Interviewer: The target is a bacterial polymerase nucleotidyl transferase domain-containing protein: MTTISPKVEVSRDEIAAFCQRWQITEFALFGSILRDDFRPDSDVDVLVSFAPEAKWSLWDIIKMKEELKTKFSREVDFVEKECLRNPFRRYEILSTKQVIYAAQ

The starting nanobody, numbered sequentially along its chain, is: QVQLVESGGGLVQAGGSLRLSCAASGSIASAKFIGWYRQAPGKQRELVAAILGDGRISYADSVKGRFTLSRDNAKNTVYLQMNSLKPEDTAVYYCNVRLRREYWGQGTQVTVSS

Structure prediction before any mutation:
């Protein structure tokens, strides 16, 4: 089992399967999980990009967050790359992220 | 430590209405997620309505247009207004609130007779 981070018990295979089911083309970690200040009660920050044909409702996004919450055993801050509007936040996240899954 | 108490369940005829309440023993203003789940006998528990941390509200297709989720911050209470009830809505309804930790109520029975 190859985990996505030493700080959580989630495998790369689990994330790849999740991404394939939800038409996610890129899945990345950012925020405190990549730093030494990550705590047992810290949320996991994830950045996703969807395939152009994906048309998910707010309810579908809730279901995705619920699946990830179960896998990570904690709250997940689910951020969609195409919804990042603040250019300074967008640059910071994109320049510090760690890509876990990318579709060909 | 927060305790959640659901109330307002009961027996109602099809087409009727019920209003469920979920009273919290502490503040829920900073909740990341507030939801109502239901579980019918022999079925998996399912989410029917939710308020997200940013205030957006969403509903399962099976209840959309019939159920309305709301909250009263002054009373630390969450409500589920259930209109046009169907026998398929018969279930135990649970309140779920996620702050630093996740809290569940004990559930309240809703029974819709034909």
């Amino acid at each position: 089992m190859t985990t996505i981070s030493p700080k959580v018990e989630v495998s790369r295979d689990e994330i790849a399967a999740f991404c394939q089911r939800w038409q996610i083309t890129e899945f990345a970690l950012f925020g405190s999980i990549l730093r030494d200040d990550f705590r047992p009660d810290s949320d996991v920050d994830v950045l996703v990009s969807f395939a152009p044909e994906a048309k998910w409702s707010l309810w579908d996004i809730i279901k995705m967050k619920e699946e990830l919450k179960t896998k990570f055993s904690r709250e997940v801050d689910f951020v969609e790359k195409e919804c990042l509007r603040n250019p300074f936040r967008r640059y910071e996240i994109l320049s510090t992220k760690q890509v876990i899954y990318a579709a060909q | 430590q927060v305790q959640l108490v659901e109330s307002g369940g009961g027996l109602v005829q099809a087409g009727g209405s019920l209003r469920l309440s979920c009273a919290a023993s502490g503040s829920i203003a900073s909740a990341k997620f507030i939801g109502w789940y239901r579980q019918a006998p022999g079925k998996q528990r399912e989410l029917v309505a939710a308020i997200l941390g940013d205030g957006r509200i969403s509903y399962a297709d099976s209840v959309k247009g019939r159920f309305t989720l709301s909250r009263d911050n002054a009373k630390n209470t969450v409500y589920l207004q259930m209109n046009s009830l169907k026998p398929e809505d018969t279930a135990v309804y649970y309140c779920n609130v996620r702050l630093r930790r996740e809290y569940w109520g004990q559930g309240t029975q809703v029974t819709v007779s034909s």

Designer: Every structure and outcome here is computed, so each verdict rests on a prediction rather than an experiment.

Interviewer: The first candidate is S58P. The binder's S58, in CDR2, rests against the target's L58 and W59. Is the mutation favourable or unfavourable for binding?

Designer: Strongly unfavourable, by prediction. No reliable binding position emerges. Proline restricts the backbone and lacks an amide hydrogen, so it may distort the strand facing those hydrophobic residues. The starting design remains the incumbent.

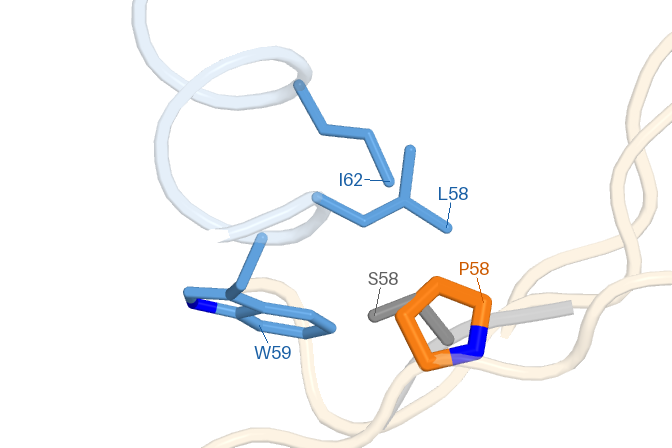
S58P beside target L58, W59 and I62, with the old side chain gray, the new one orange and target residues blue. Each close-up shows one of several predicted models, with close polar atoms joined by dashes; the text follows the consensus of the predictions, so the two can differ.

Interviewer: The binder's Y59, also in CDR2, only grazes the target's W59. Does Y59F improve binding?

Designer: Yes, it is predicted to, and this becomes the incumbent. Phenylalanine keeps the ring, drops the hydroxyl and makes the same faint contact, so the contacts don't explain the gain.

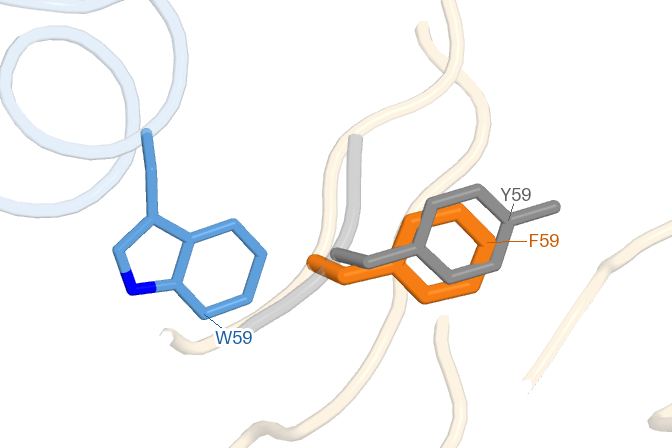
Y59F beside target W59.

Interviewer: Next come L52I, R56I, F59Y and E102Q together. Binder L52 lies against target L58 and I62, R56 against L58, and F59 brushes W59. In CDR3, E102 forms a salt bridge with target K69. Should I prioritize this candidate?

Designer: No, predicted binding falls sharply, with no trustworthy placement on the target. Removing the charge that pairs with K69 could contribute, but the effects can't be separated.

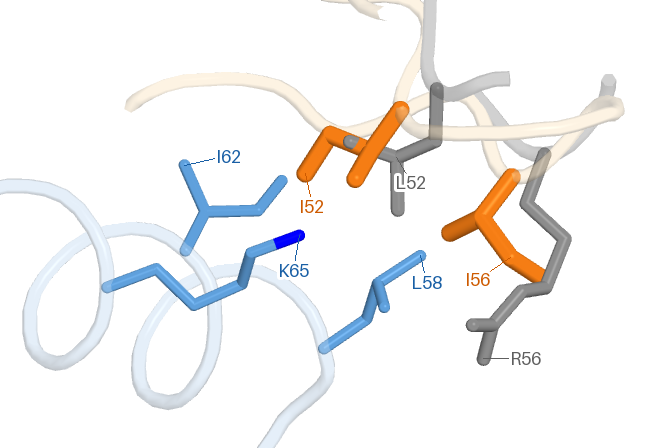
L52I and R56I, overlaid on the earlier design's pose, near target L58, I62 and K65.

Interviewer: The binder's F33, in CDR1, lightly touches target I62 and E66. I'm curious whether F33D holds the target more firmly than the incumbent does.

Designer: Much less firmly, in the prediction, and the complex has no dependable arrangement. Despite its light contact, the ring may support the binding surface or the shape of CDR1. Aspartate would also bring negative charge near E66.

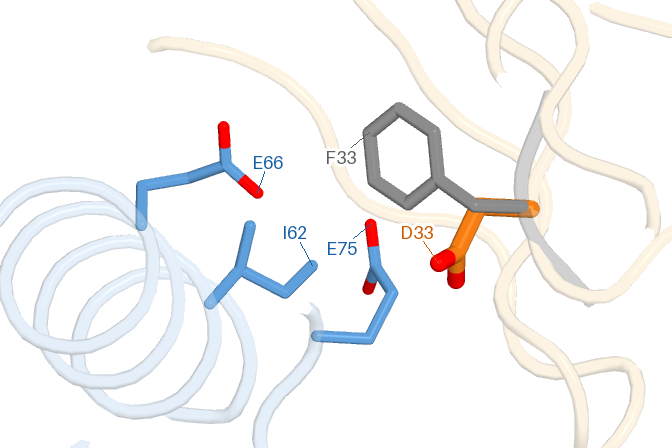
F33D, overlaid on the earlier design's pose, near target I62, E66 and E75.

Interviewer: Binder K32, next door, forms a salt bridge with target D43 and leans on E75. How would you class K32R?

Designer: As favourable for predicted binding, making it the new incumbent. Arginine keeps the same contacts. Its longer reach and broad guanidinium group, which offers more ways to hydrogen-bond, may suit these acidic loop residues better.

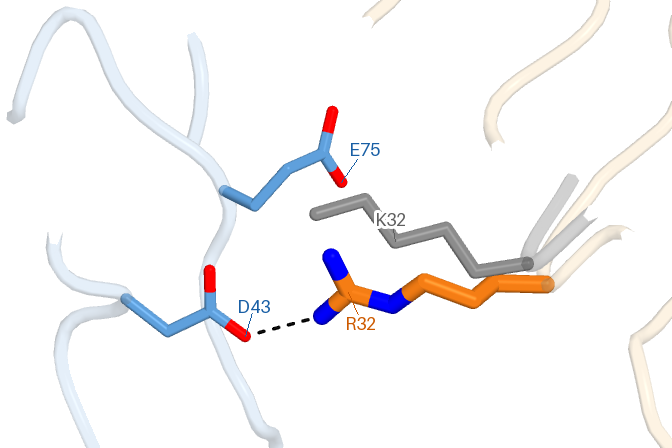
K32R beside target D43 and E75.

Interviewer: Now L52V, I57T, S58A and R101N. In CDR2, L52 meets target L58 and I62, I57 skims L58, and S58 meets L58 and W59. R101, in CDR3, has no consistent partner. Does the set improve binding?

Designer: Yes, the prediction improves, and all four are carried into the incumbent. V52, T57 and A58 keep their predecessors' contacts, and N101 still has no regular partner. Compact, nonpolar valine and alanine may fit the hydrophobic patch more snugly, though this candidate alone can't credit any one mutation.

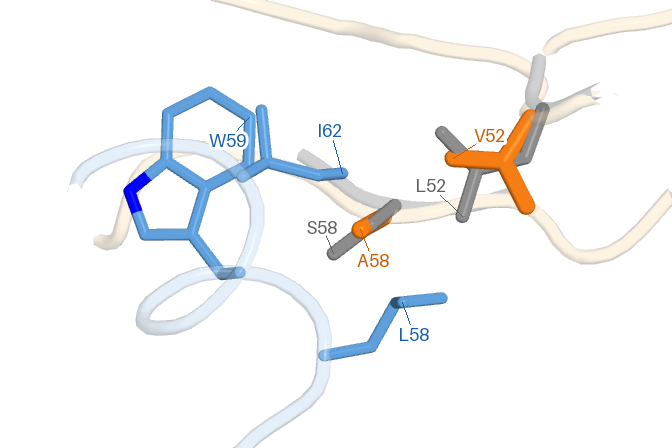
S58A and L52V beside target L58, W59 and I62.

Interviewer: Binder E102 pairs with target K69 but also sits near the similarly charged E75. Is E102S worth prioritizing?

Designer: No, binding is expected to fall. Serine hardly reaches either residue. The salt bridge with K69 apparently gives more than the repulsion from E75 costs.

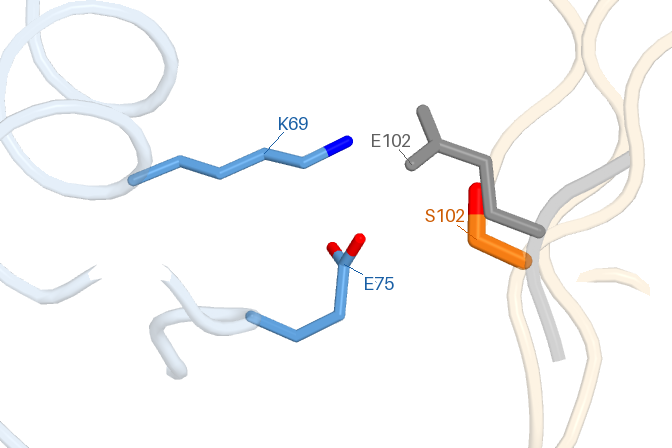
E102S beside target K69 and E75.

Interviewer: Back to the binder's F33 and its light contact with target I62 and E66. Would F33I leave the target more firmly bound?

Designer: No, far less firmly as modelled, with no convincing docked position. Isoleucine is hydrophobic and uncharged, so charge alone can't explain this position's sensitivity. Both replacements remove the flat aromatic ring, which suggests its shape matters.

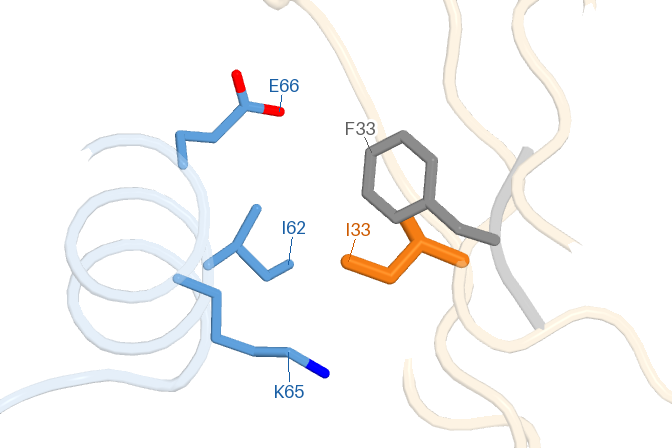
F33I near target I62, K65 and E66.

Interviewer: Consider F33Y, R56M, F59L and R98T. Binder F33 grazes target I62 and E66, R56 rests on L58, and F59 brushes W59. R98, in CDR3, forms salt bridges with E66 and E75 while lying against the positive K69. Favourable or unfavourable?

Designer: Very unfavourable in the prediction, which yields no reliable complex. Threonine can't replace arginine's charge pairing, a plausible cause, but the other mutations may share the blame.

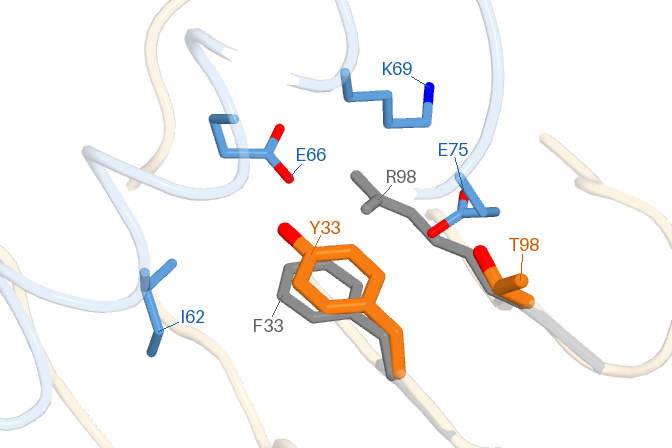
R98T and F33Y, overlaid on the earlier design's pose, near target I62, E66, K69 and E75.

Interviewer: Take R98Q alone, replacing the binder arginine that bridges target E66 and E75 beside K69. Does that improve binding?

Designer: No, predicted binding is much worse. Glutamine loses the salt bridges and only skims K69 and E75. Binder E102 also no longer sits near E75. Easing those like-charge encounters doesn't compensate, so R98's pairing with the glutamates appears central.

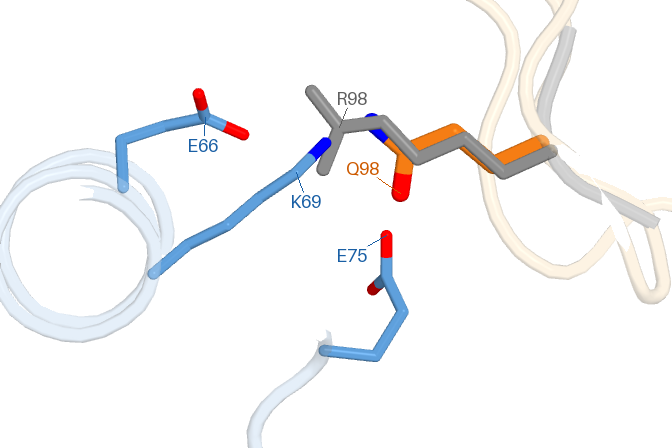
R98Q near target E66, K69 and E75.

Interviewer: Binder V52 nestles against target L58 and I62. Should I give V52G priority?

Designer: No, expected binding drops steeply, and the nanobody's placement becomes uncertain. Glycine has no side chain, so it probably leaves a gap against the target's helix, and it may loosen CDR2.

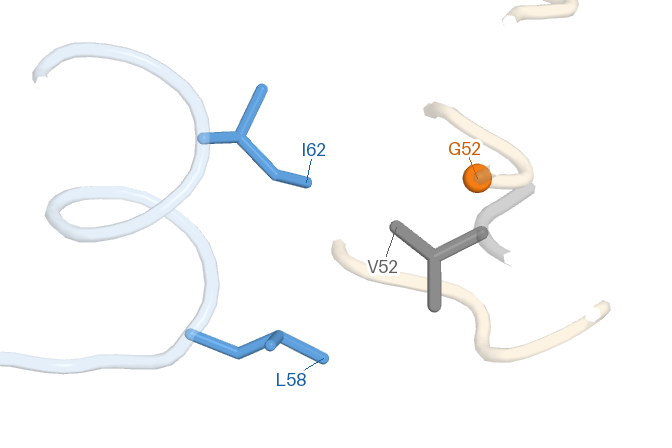
V52G beside target L58 and I62.

Interviewer: Binder R56 lies against target L58. I wonder whether R56E gives a firmer hold than the incumbent.

Designer: The computed hold is weaker. Glutamate still lies against L58, so the contacts don't account for it. Arginine's length or positive charge might matter.

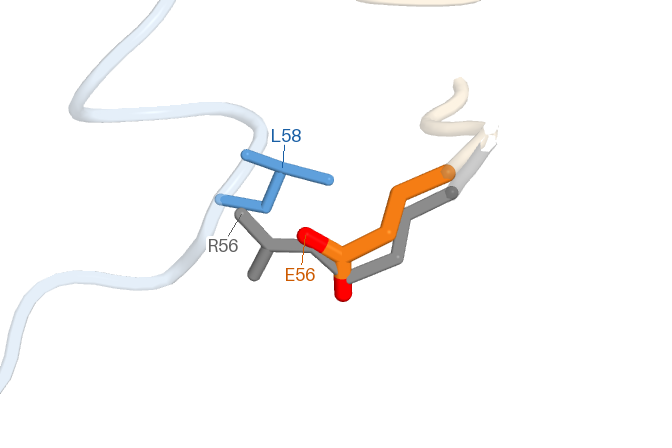
R56E beside target L58.

Interviewer: What is the verdict on E102Y, replacing the binder glutamate that pairs with target K69 near E75?

Designer: It is predicted to be strongly unfavourable. Tyrosine lies against K69 and E75 and hydrogen-bonds to E75, but the salt bridge is gone. Binder R98 also gains a salt bridge with D43 while losing E66 and its contact with K69. As with serine, losing the charge probably hurts, and the bulky ring seems to rearrange the neighbouring network too.

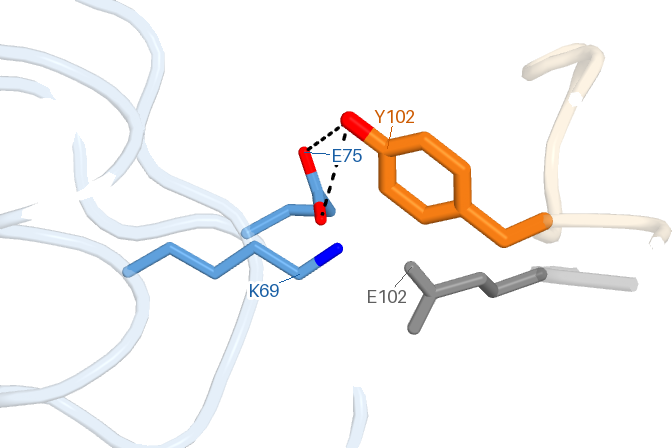
E102Y beside target K69 and E75.

Interviewer: Next are R32K, A50P, R56I and T57V. Binder R32 pairs with target D43 and leans on E75. In CDR2, A50 grazes I62, R56 rests on L58, and T57 skims L58. Is binding improved?

Designer: No, it is modelled as far worse, without a credible binding position. R32K undoes an earlier gain, and proline may strain the strand at 50, but neither is isolated here.

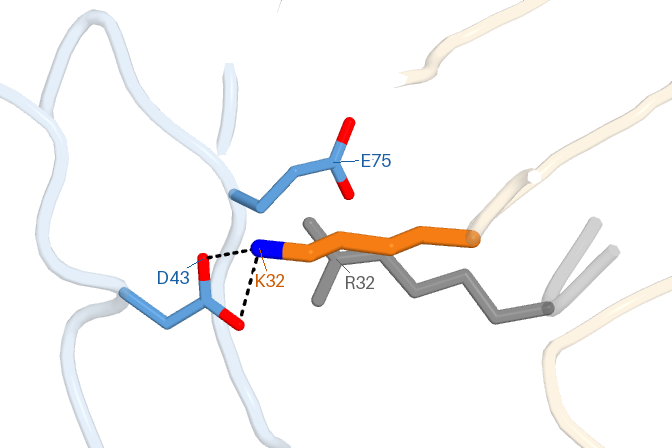
R32K beside target D43 and E75.

Interviewer: How about R32Q, V52A, F59E and R98K? Binder R32 meets target D43 and E75, V52 meets L58 and I62, F59 brushes W59, and R98 bridges E66 and E75 beside K69. Should this be a priority?

Designer: No, predicted binding falls a long way, and no dependable complex emerges. Glutamine removes the charge facing D43, alanine offers less hydrophobic surface, and lysine may not span the glutamates as arginine does. Any of these, or F59E, could be responsible.

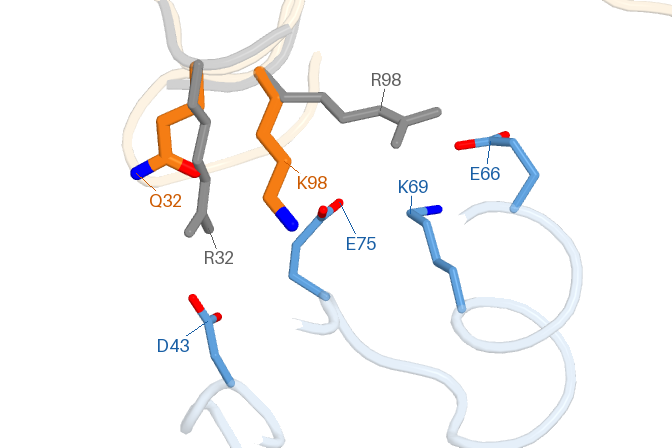
R98K and R32Q, overlaid on the earlier design's pose, near target D43, E66, K69 and E75.

Interviewer: Another candidate combines R32I, A58K, F59W and R100Y. Binder R32 contacts target D43 and E75, A58 sits on L58 and W59, and F59 grazes W59. R100, in CDR3, forms a salt bridge with D41 near the positive R39. Is the target held more firmly?

Designer: Much less firmly, according to the prediction, and its position is unresolved. The set removes the charges facing D41 and D43 and puts a long, charged lysine against the hydrophobic patch. These are plausible costs, though their shares are unknown.

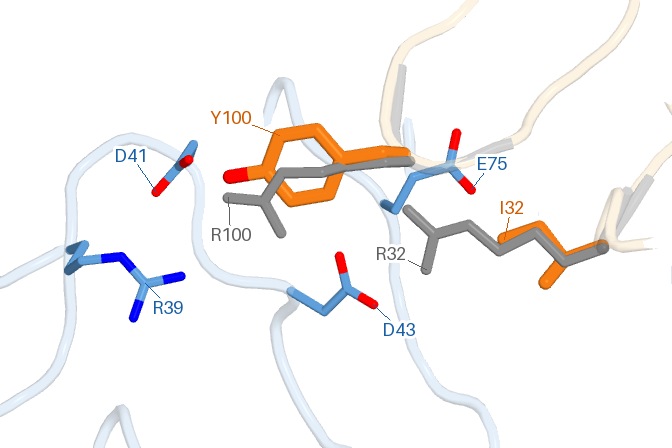
R100Y and R32I, overlaid on the earlier design's pose, near target R39, D41, D43 and E75.

Interviewer: V52L restores the binder's original leucine where valine meets target L58 and I62. Is that favourable or unfavourable?

Designer: Unfavourable, as computed. Leucine touches the same residues, so the difference may lie in fit. This isolates one part of the earlier combined gain. Taken with glycine, it suggests the site prefers a compact hydrophobic side chain.

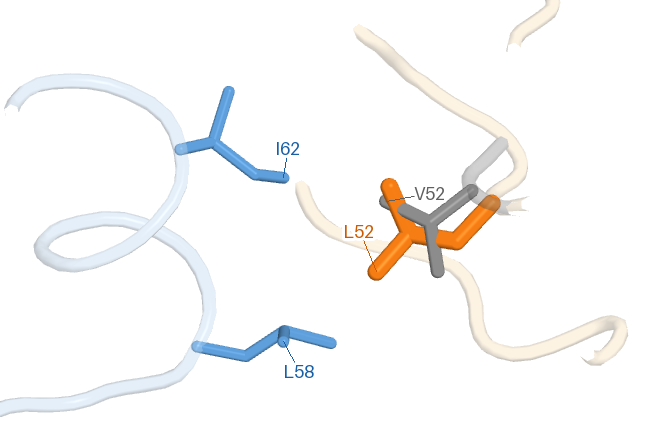
V52L beside target L58 and I62.

Interviewer: Does R56L improve binding, given that binder R56 rests on the target's L58?

Designer: No, it is predicted to make binding worse. Leucine keeps that contact, as glutamate did, so simply touching L58 seems insufficient. Both are shorter than arginine and lack its positive charge, but the contacts don't reveal which matters.

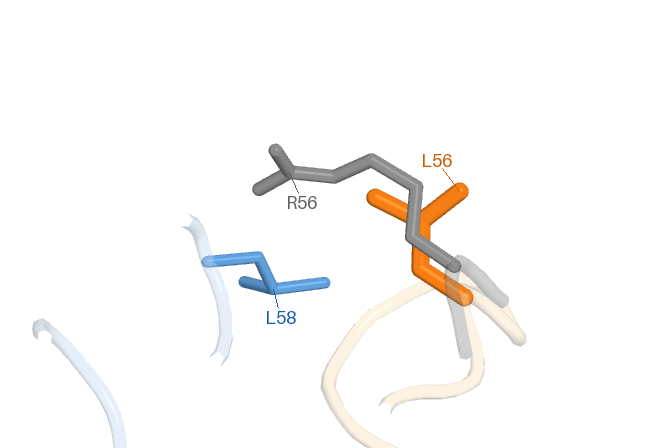
R56L beside target L58.

Interviewer: Which design is best overall?

Designer: The incumbent carrying K32R, L52V, I57T, S58A, Y59F and R101N. Its predicted binding is far better than the starting design's, with moderate confidence in the modelled interface. Its sequence is: QVQLVESGGGLVQAGGSLRLSCAASGSIASARFIGWYRQAPGKQRELVAAIVGDGRTAFADSVKGRFTLSRDNAKNTVYLQMNSLKPEDTAVYYCNVRLRNEYWGQGTQVTVSS

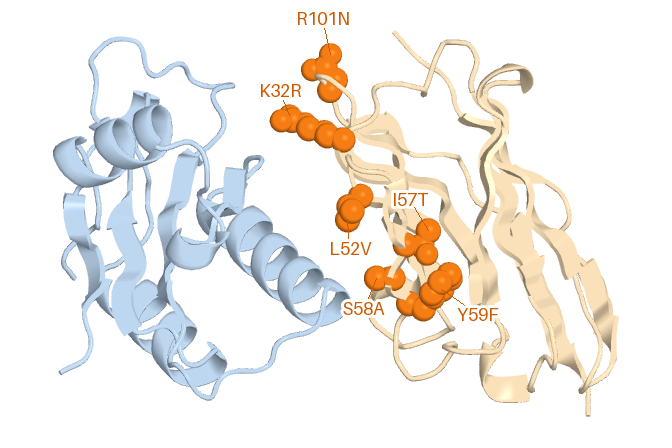
The whole final complex, with the target pale blue, the binder pale orange and side chains that differ from the start as orange spheres.

Interviewer: What does this target want from a binder?

Designer: The predictions favour close hydrophobic packing alongside well-placed charges. Against target L58, W59 and I62, they prefer valine at binder position 52, accompanied by alanine at 58, whose own contribution is not isolated. Framework L47 and A60 also cover W59, and Y37 hydrogen-bonds to E66, though none of these was varied.

On the charged side, they favour binder R32 facing target D43, R98 spanning E66 and E75, and E102 pairing with K69. R100 pairs with D41 but was never changed alone. They also favour F33, R56 and F59, for reasons the contacts leave unclear.

The predictions argue against proline at binder position 58, glycine or leucine at 52, and giving up the ring at 33 or the arginine at 56. They also discourage neutralizing R98 or E102 to relieve a nearby like charge, since the salt bridges appear to be worth more.